Antibody substitutions against a cyanobacterial PIN domain protein

The target is a PIN domain-containing protein from Cyanophyceae: MRRVFADTGYWVALLNPKDELHQKARDISKQMDSLYIFTSEMVLAEVLNDFSKRGAFFRQAAIELIESLYNHPNVTVIQQPDYRVWVKQP

The starting antibody Fv has a heavy chain (HC) and a light chain (LC), each numbered sequentially: VH: EVQLVESGGGLVQPGKSLKLSCEASGFTFSHFDMHWVRQAPGRGLESVAYIDNGGRSIKYADAVKGRFTVSRDNAKNLLFLQMNILKSEDTAMYYCARFLIFSSYWGQGTMVTVSS VL: DIQMTQSPSSLPASLGDRVTINCQASQDIDDLLNWYQQKPGKAPKLLIYYADNLADGVPSRFSGSGSGRDSSFTISSLESEDIGSYYCQQLYALPVTFGPGTKLEIK

The two are predicted to dock like this:
């Protein structure tokens, strides 16, 4: 199975029907069961922030996508360490 | 998987009240806006009520304003529709629904019949 | 509330026909319009989103077009499984509203 990293641009294209690459992103997403997909918490936070500015229907679409990614067996969301849990911060 | 299950329908007399419930599962209910939609027998779909994820923004169809109240309990994953002063025109299948741009989820519906 | 209309209300058609259903909004709704198919006794199924985008798993014979106040839905070659009722839905303003529906029947 191929391993790919999905960045903010991919998720934005998938969620925005007016994006120039929307159809390409949809075609790629139909292959998710045949791919190992990596993304990051920072990427997903950027996506949610962007789509929250576009109204309730787009915000909720972003939330649904993000929840599905955390539950998908072929998707790994790379986590940034929270140093405040392990060490004091200034 | 997303599941929405309505309950509380039945036969009631005009002028009486009925409370519908919708139990949500398979998603984080408190993150999503919810809708009630009804369909009279042999008729089309009609939005009844909208409630945002926090219960702060609520909208009603003109035909039910002042008679129906939508609410939610995010801790129990429940959506409610309190229907007061029921009329024969309110006879319909009532669906709870979650609408997004590129997806929609509907319950199976609960039938409300308002008849003398 | 945004008022939605559809035409025709009933559409008898033959297998293989190209059928078109029109939807009009009482105001500009941009491209925020979805199309649904409903079979008897079933919840509606999303076919077209955002005016002209095909939902996943929906056959390519279905299409949508339009923006602003006027939208249309087309089946390029009618199949027997396409019998049912069709609704447009606006998502521009709350509450969301539906067209009155079009009943598609085989002649």
């Amino acid at each position: 199975m191929r391993r790919v990293f999905a960045d903010t641009g991919y998720w934005v294209a998938l969620l925005n029907p007016k994006d120039e690459l929307h159809q390409k992103a949809r075609d790629i997403s139909k292959q998710m069961d045949s791919l190992y997909i990596f993304t990051s918490e920072m990427v997903l936070a950027e996506v949610l922030n962007d789509f929250s500015k576009r109204g309730a229907f787009f915000r909720q679409a972003a939330i649904e996508l993000i929840e599905s990614l955390y539950n998908h067996p072929n998707v790994t969301v790379i986590q940034q360490p929270d140093y405040r849990v392990w060490v004091k911060q200034p | 998987e997303v599941q929405l299950v309505e309950s509380g329908g039945g036969l009631v007399q005009p002028g009486k009240s009925l409370k519908l419930s919708c139990e949500a599962s398979g998603f984080t209910f408190s993150h999503f806006d919810m809708h009630w939609v009804r369909q009279a027998p042999g008729r089309g779909l009609e939005s009844v009520a909208y409630i945002d994820n926090g219960g702060r923004s609520i909208k009603y169809a003109d035909a039910v304003k002042g008679r129906f109240t939508v609410s939610r309990d995010n801790a129990k994953n429940l959506l409610f529709l309190q229907m007061n002063i029921l009329k024969s025109e309110d006879t319909a299948m009532y669906y709870c629904a979650r609408f997004l741009i590129f997806s929609s989820y509907w319950g199976q519906g609960t039938m409300v019949t308002v008849s003398s | 509330d945004i008022q939605m209309t559809q035409s025709p209300s009933s559409l008898p058609a033959s297998l293989g026909d190209r059928v078109t259903i029109n939807c009009q909004a009482s105001q500009d709704i941009d491209d925020l319009l979805n199309w649904y198919q409903q079979k008897p006794g079933k919840a509606p199924k999303l076919l077209i989103y955002y005016a002209d985008n095909l939902a996943d798993g929906v056959p390519s014979r279905f299409s949508g077009s339009g923006s602003g106040r006027d939208s249309s839905f087309t089946i390029s070659s009618l199949e027997s499984e396409d019998i049912g009722s069709y609704y447009c839905q606006q998502l521009y303003a709350l509450p969301v509203t539906f067209g009155p529906g079009t009943k598609l029947e085989i002649k």

All structures and outcomes here are computed predictions, with no assay behind them.

Does HC L100K/LC N53D/LC L91I help or hurt predicted binding? It hurts badly. HC Leu100 lies against target Gln60, Ala61 and Glu64, LC Leu91 meets target Phe57, and LC Asn53 grazes target Pro17 and His22. The variant cannot be placed reliably on the target, so its contacts offer no explanation and no single substitution can be blamed.

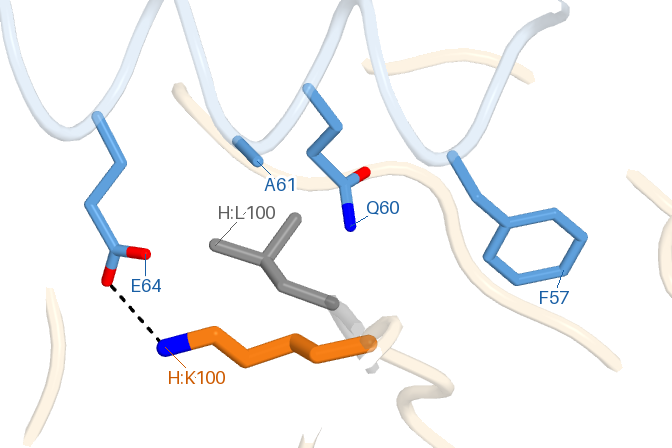
HC L100K is shown with target Phe57, Gln60, Ala61 and Glu64, with the old side chain gray, the new one orange and the target blue. In every panel, a dashed line is a polar contact in that particular model; some don't hold up in repeat predictions, and the text doesn't count them.

Would HC D33E/F99L/I101G give a better binder than the current lead? No, a far worse one is predicted. HC Asp33 forms a salt bridge with target Arg59 and hydrogen bonds with target Gln60. HC Ile101 rests on target Phe57 and Phe58, and HC Phe99 brushes the first of these rings. Again there is no dependable bound structure. Glycine may strip away nonpolar contact and the longer glutamate may fit poorly, but these effects cannot be separated.

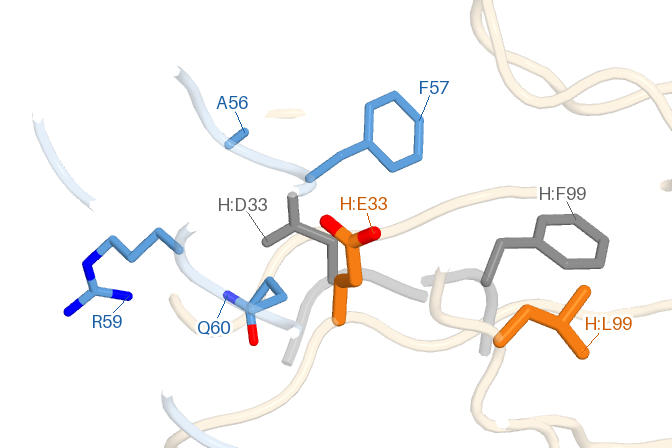
HC D33E/F99L is shown with target Ala56, Phe57, Arg59 and Gln60.

Is it true that HC H35V would impair recognition of the target? No, predicted recognition stays steady, and the substitution is not kept. HC His35 only skims target Phe57, and valine makes no lasting contact. The hydrogen bond from HC Ser103 to target Glu64 also disappears, which suggests that the starting design can spare both interactions.

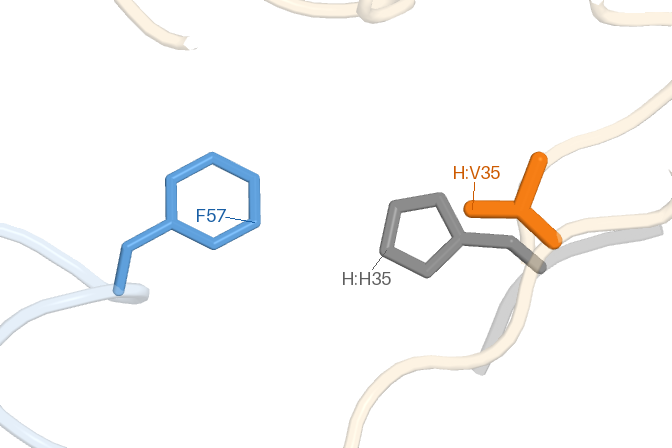
HC H35V is shown beside target Phe57.

Does HC I101N/LC L54S weaken or strengthen the modelled grip? It weakens it. HC Asn101 gains a hydrogen bond to the backbone of target Leu15 and still meets target Phe57, but gives up target Phe58. LC Leu94 and Val96 also leave target Phe57, and HC Phe102 leaves target Ala61. LC Ser54 preserves the backbone hydrogen bond to target Arg26, so lost nonpolar packing seems the likelier cause, though neither substitution is tested alone.

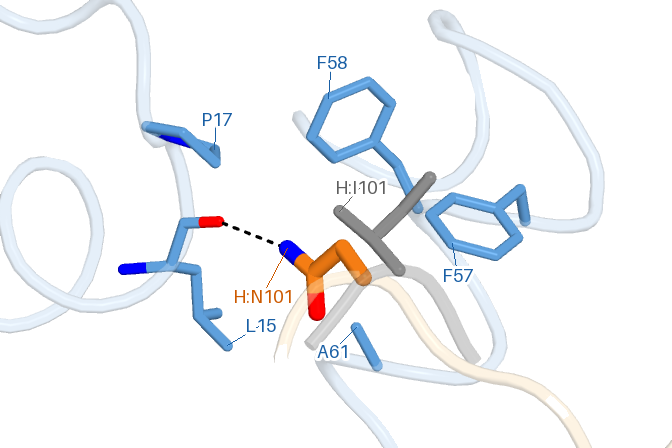
HC I101N is shown with target Leu15, Pro17, Phe57, Phe58 and Ala61.

Does HC F102V help or hurt? It hurts predicted binding, so the starting design remains the current lead. HC Phe102, in the third heavy-chain binding loop (CDR-H3), sits against target Leu15 and Ala61, whereas valine merely grazes target Arg26. Valine is hydrophobic too, but probably too short to reach that surface.

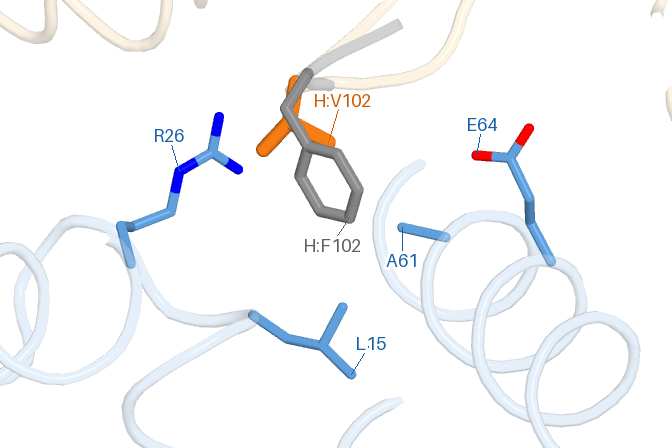
HC F102V is shown with target Leu15, Arg26, Ala61 and Glu64.

Would ordering HC L100S give a better binder? Yes, a better one is predicted, and it becomes the current lead. Serine keeps leucine's contacts with target Gln60 and Ala61 and offers target Glu64 a hydrogen bond, plausibly a better match for a carboxylate than a hydrocarbon is. Nearby, HC Phe99 settles against target Phe57, and the backbone of HC Ile101 bonds to that residue's backbone. A few contacts elsewhere are lost, including that of LC Tyr49 with target Pro17.

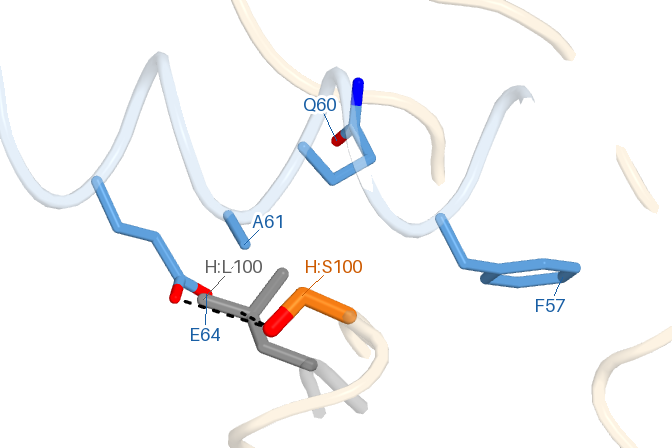
HC L100S is shown with target Phe57, Gln60, Ala61 and Glu64.

Would HC H31R/HC F102L/LC A93D impair recognition? No, predicted recognition holds level, and the current lead stays. HC Arg31 loses histidine's hydrogen bond to target Glu67 and only brushes target Gln60 and Ile63. HC Leu102 keeps target Leu15, Pro17 and Ala61, dropping only target Phe51, so leucine appears to have the reach that valine lacks. LC position 93 has no stable contact either way.

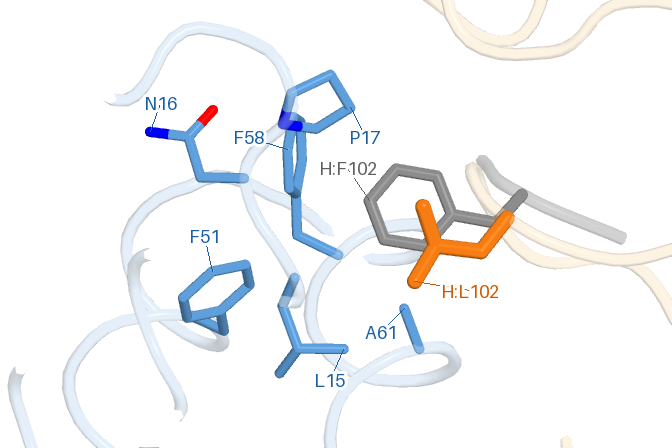
HC F102L is shown with target Leu15, Pro17, Phe51 and Ala61.

Does HC F32V weaken or strengthen the grip? Neither, the predicted grip is essentially unchanged, and valine is not adopted. HC Phe32 spans target Ile63, Glu64 and Glu67 along a helix, while valine just reaches target Gln60. Target Glu64 loses its bonds to HC Arg98 and Ser100 but gains one from HC Tyr105, which may partly compensate.

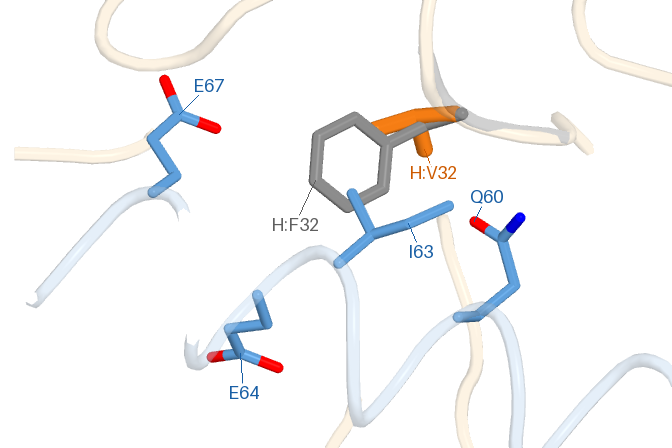
HC F32V is shown with target Gln60, Ile63, Glu64 and Glu67.

Does HC S103H help or hurt? Neither, according to the prediction, so serine stays. Both side chains hydrogen bond to target Glu64, and histidine's added packing against it brings no evident benefit. This CDR-H3 position seems to accept polar groups of quite different sizes.

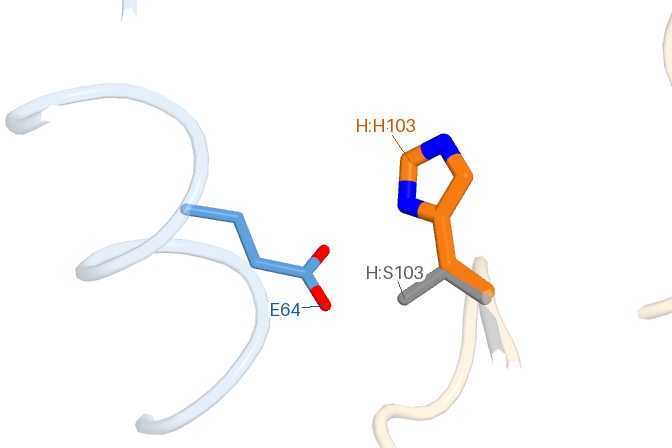
HC S103H is shown beside target Glu64.

Would HC H31R/HC F102L/LC L32S give a better binder than the current lead? Yes, it is predicted to, and all three substitutions are carried forward. HC Arg31 makes only glancing contacts, and HC Leu102 again covers target Leu15, Pro17 and Ala61. LC Ser32 gives up leucine's contact with target Phe58. Meanwhile LC Tyr49 replaces LC Asn53 against target Pro17 and gains hydrogen bonds to target His22 and Arg26. The same HC pair is neutral alongside LC A93D, which points to LC L32S, at least in this combination. The smaller residue may let the light chain seat more favorably.

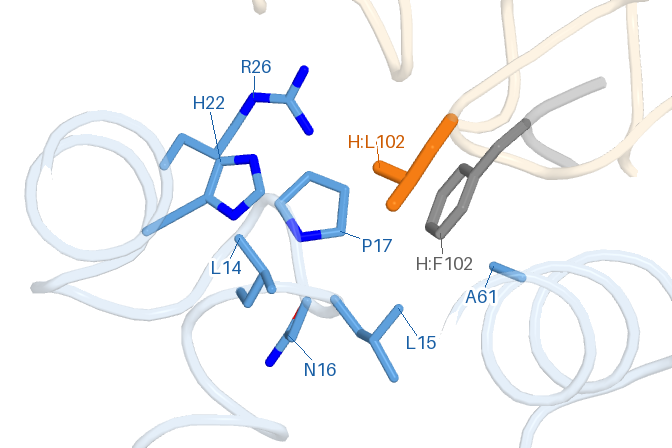
HC F102L is shown with target Leu15, Pro17, His22, Arg26 and Ala61.

Is it true that HC F27Y/HC S100G/LC D56N would impair recognition? True, predicted recognition is severely impaired. HC Gly100 loses serine's hydrogen bond to target Glu64 and its packing against target Gln60 and Ala61. LC Asn56 reduces a salt bridge with target Arg26 to a hydrogen bond, and HC Tyr27 loses a faint contact with target Glu67. HC His35 and Phe99 also come away from target Phe57. A looser CDR-H3 and the missing charge pair could both contribute.

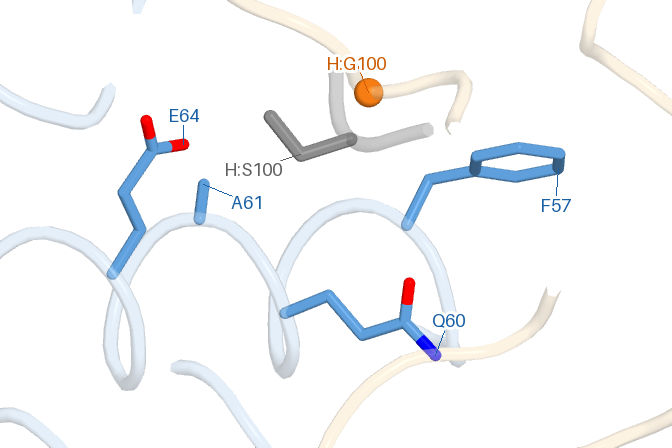
HC S100G is shown with target Phe57, Gln60, Ala61 and Glu64.

Does HC I101N/L102W weaken or strengthen the grip? It weakens the predicted grip, and the current lead stands. HC Asn101 keeps its backbone bond and packing with target Phe57 but again loses target Phe58. HC Trp102 holds target Leu15 and Ala61 without Pro17, and LC Tyr49 loses target Pro17, His22 and Arg26. Tryptophan may crowd this region, although asparagine's presence in two poorer variants makes it a suspect as well.

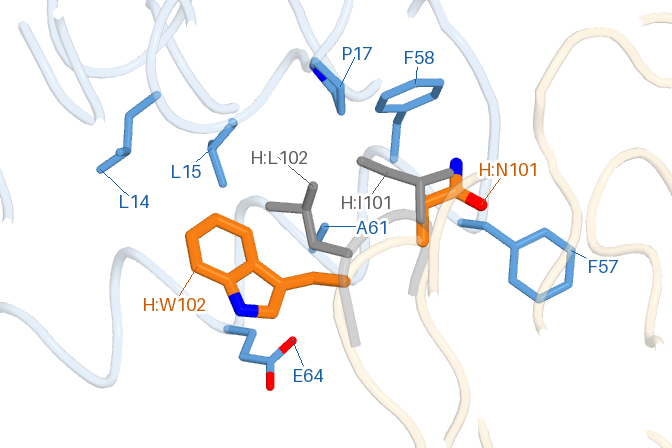
HC I101N/L102W is shown with target Leu15, Pro17, Phe57, Phe58 and Ala61.

Does LC A93D alone help or hurt? Neither, predicted binding is about the same, and alanine stays. Neither residue makes a lasting target contact at this CDR-L3 position, so the added charge presumably has little to act on. It now seems less likely that this substitution masks a gain from HC H31R/F102L in the earlier step.

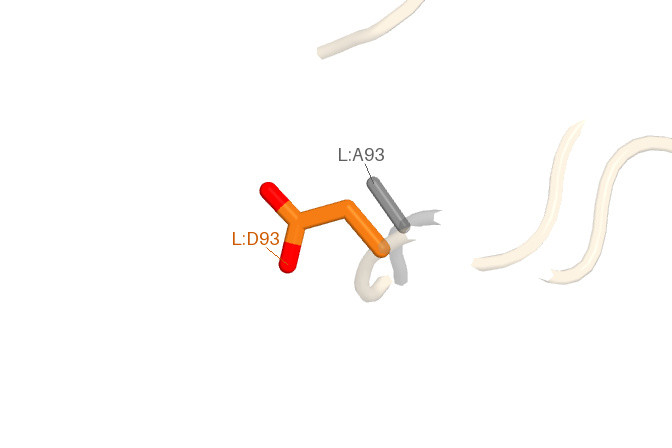
LC A93D is shown with no target residue near enough to draw.

Would ordering LC P95L/V96T give a better binder? Yes, the prediction improves, and this becomes the current lead. LC position 95 has no stable target contact before or after. LC Thr96 only skims target Phe57, where valine packs, and LC Leu94 loses that ring too. The contacts do not explain the gain. Replacing proline may change the shape of CDR-L3, but that is conjecture.

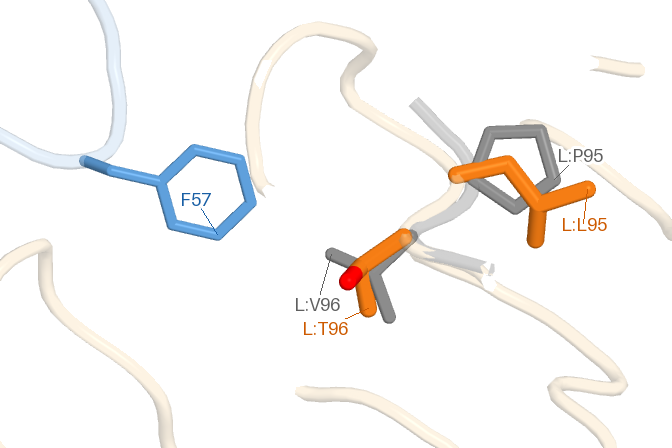
LC P95L/V96T is shown beside target Phe57.

Would HC F32P/LC D56T impair recognition? Yes, predicted recognition falls sharply. HC Pro32 trades packing along target Ile63, Glu64 and Glu67 for slight contacts, and LC Thr56 loses the salt bridge to target Arg26. HC Thr28 also loses its hydrogen bonds to target Glu67, and new contacts from HC Arg31 and Arg98 do not make up the difference. Since valine is tolerated at HC position 32 in an earlier lead, proline's backbone constraint or the lost salt bridge is a likelier cause than the missing ring.

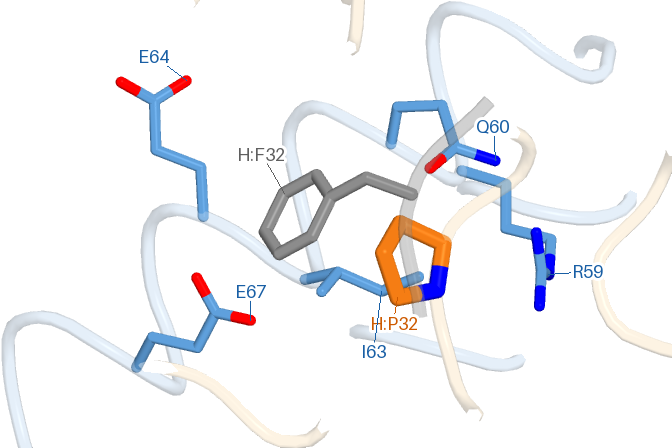
HC F32P is shown with target Arg59, Gln60, Ile63, Glu64 and Glu67.

The best design carries HC H31R/L100S/F102L and LC L32S/P95L/V96T. It has a confidently modelled interface and is predicted to bind far better than the start.

Its sequence is: VH: EVQLVESGGGLVQPGKSLKLSCEASGFTFSRFDMHWVRQAPGRGLESVAYIDNGGRSIKYADAVKGRFTVSRDNAKNLLFLQMNILKSEDTAMYYCARFSILSSYWGQGTMVTVSS VL: DIQMTQSPSSLPASLGDRVTINCQASQDIDDSLNWYQQKPGKAPKLLIYYADNLADGVPSRFSGSGSGRDSSFTISSLESEDIGSYYCQQLYALLTTFGPGTKLEIK

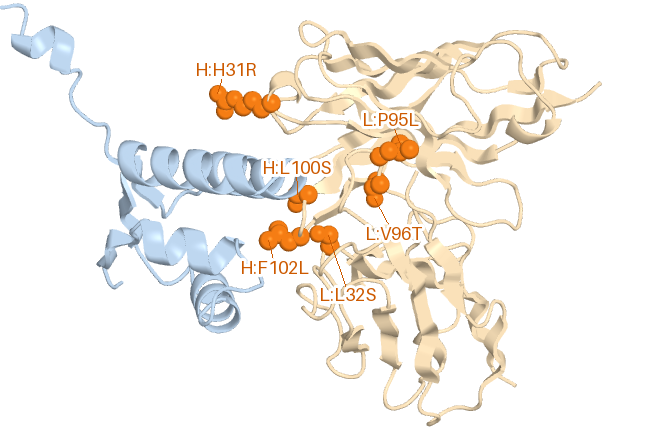
The final complex is shown with the target pale blue, the binder pale orange and the side chains that differ from the start as orange spheres.

The predictions favor a binder that covers the target's nonpolar patch and pairs with the charges around it. CDR-H3 is central, with a small hydrogen-bonding serine at HC 100 for target Glu64, a hydrophobic isoleucine at HC 101 for target Phe57 and Phe58, and leucine or phenylalanine at HC 102 for target Leu15 and Ala61. HC His35, HC Phe99 and LC Leu91 complete the packing around target Phe57.

Around that core, the favored design meets target Glu64 with HC Arg98 and a polar residue at HC 103, target Gln60 with HC Asp33, and target Glu67 with HC Thr28. LC Tyr49 and Tyr50 cover target Pro17, while LC Asp31 and Asp56 pair with target Lys18 and Arg26 respectively. LC Ser32 and the LC Leu95/Thr96 pair are favored in the combinations tried, despite little direct contact.

The predictions argue against shortening HC 102 to valine. With less certainty, because these substitutions come in groups, they also disfavor lysine or glycine at HC 100, asparagine or glycine at HC 101, tryptophan at HC 102, proline at HC 32 and removing the negative charge at LC 56.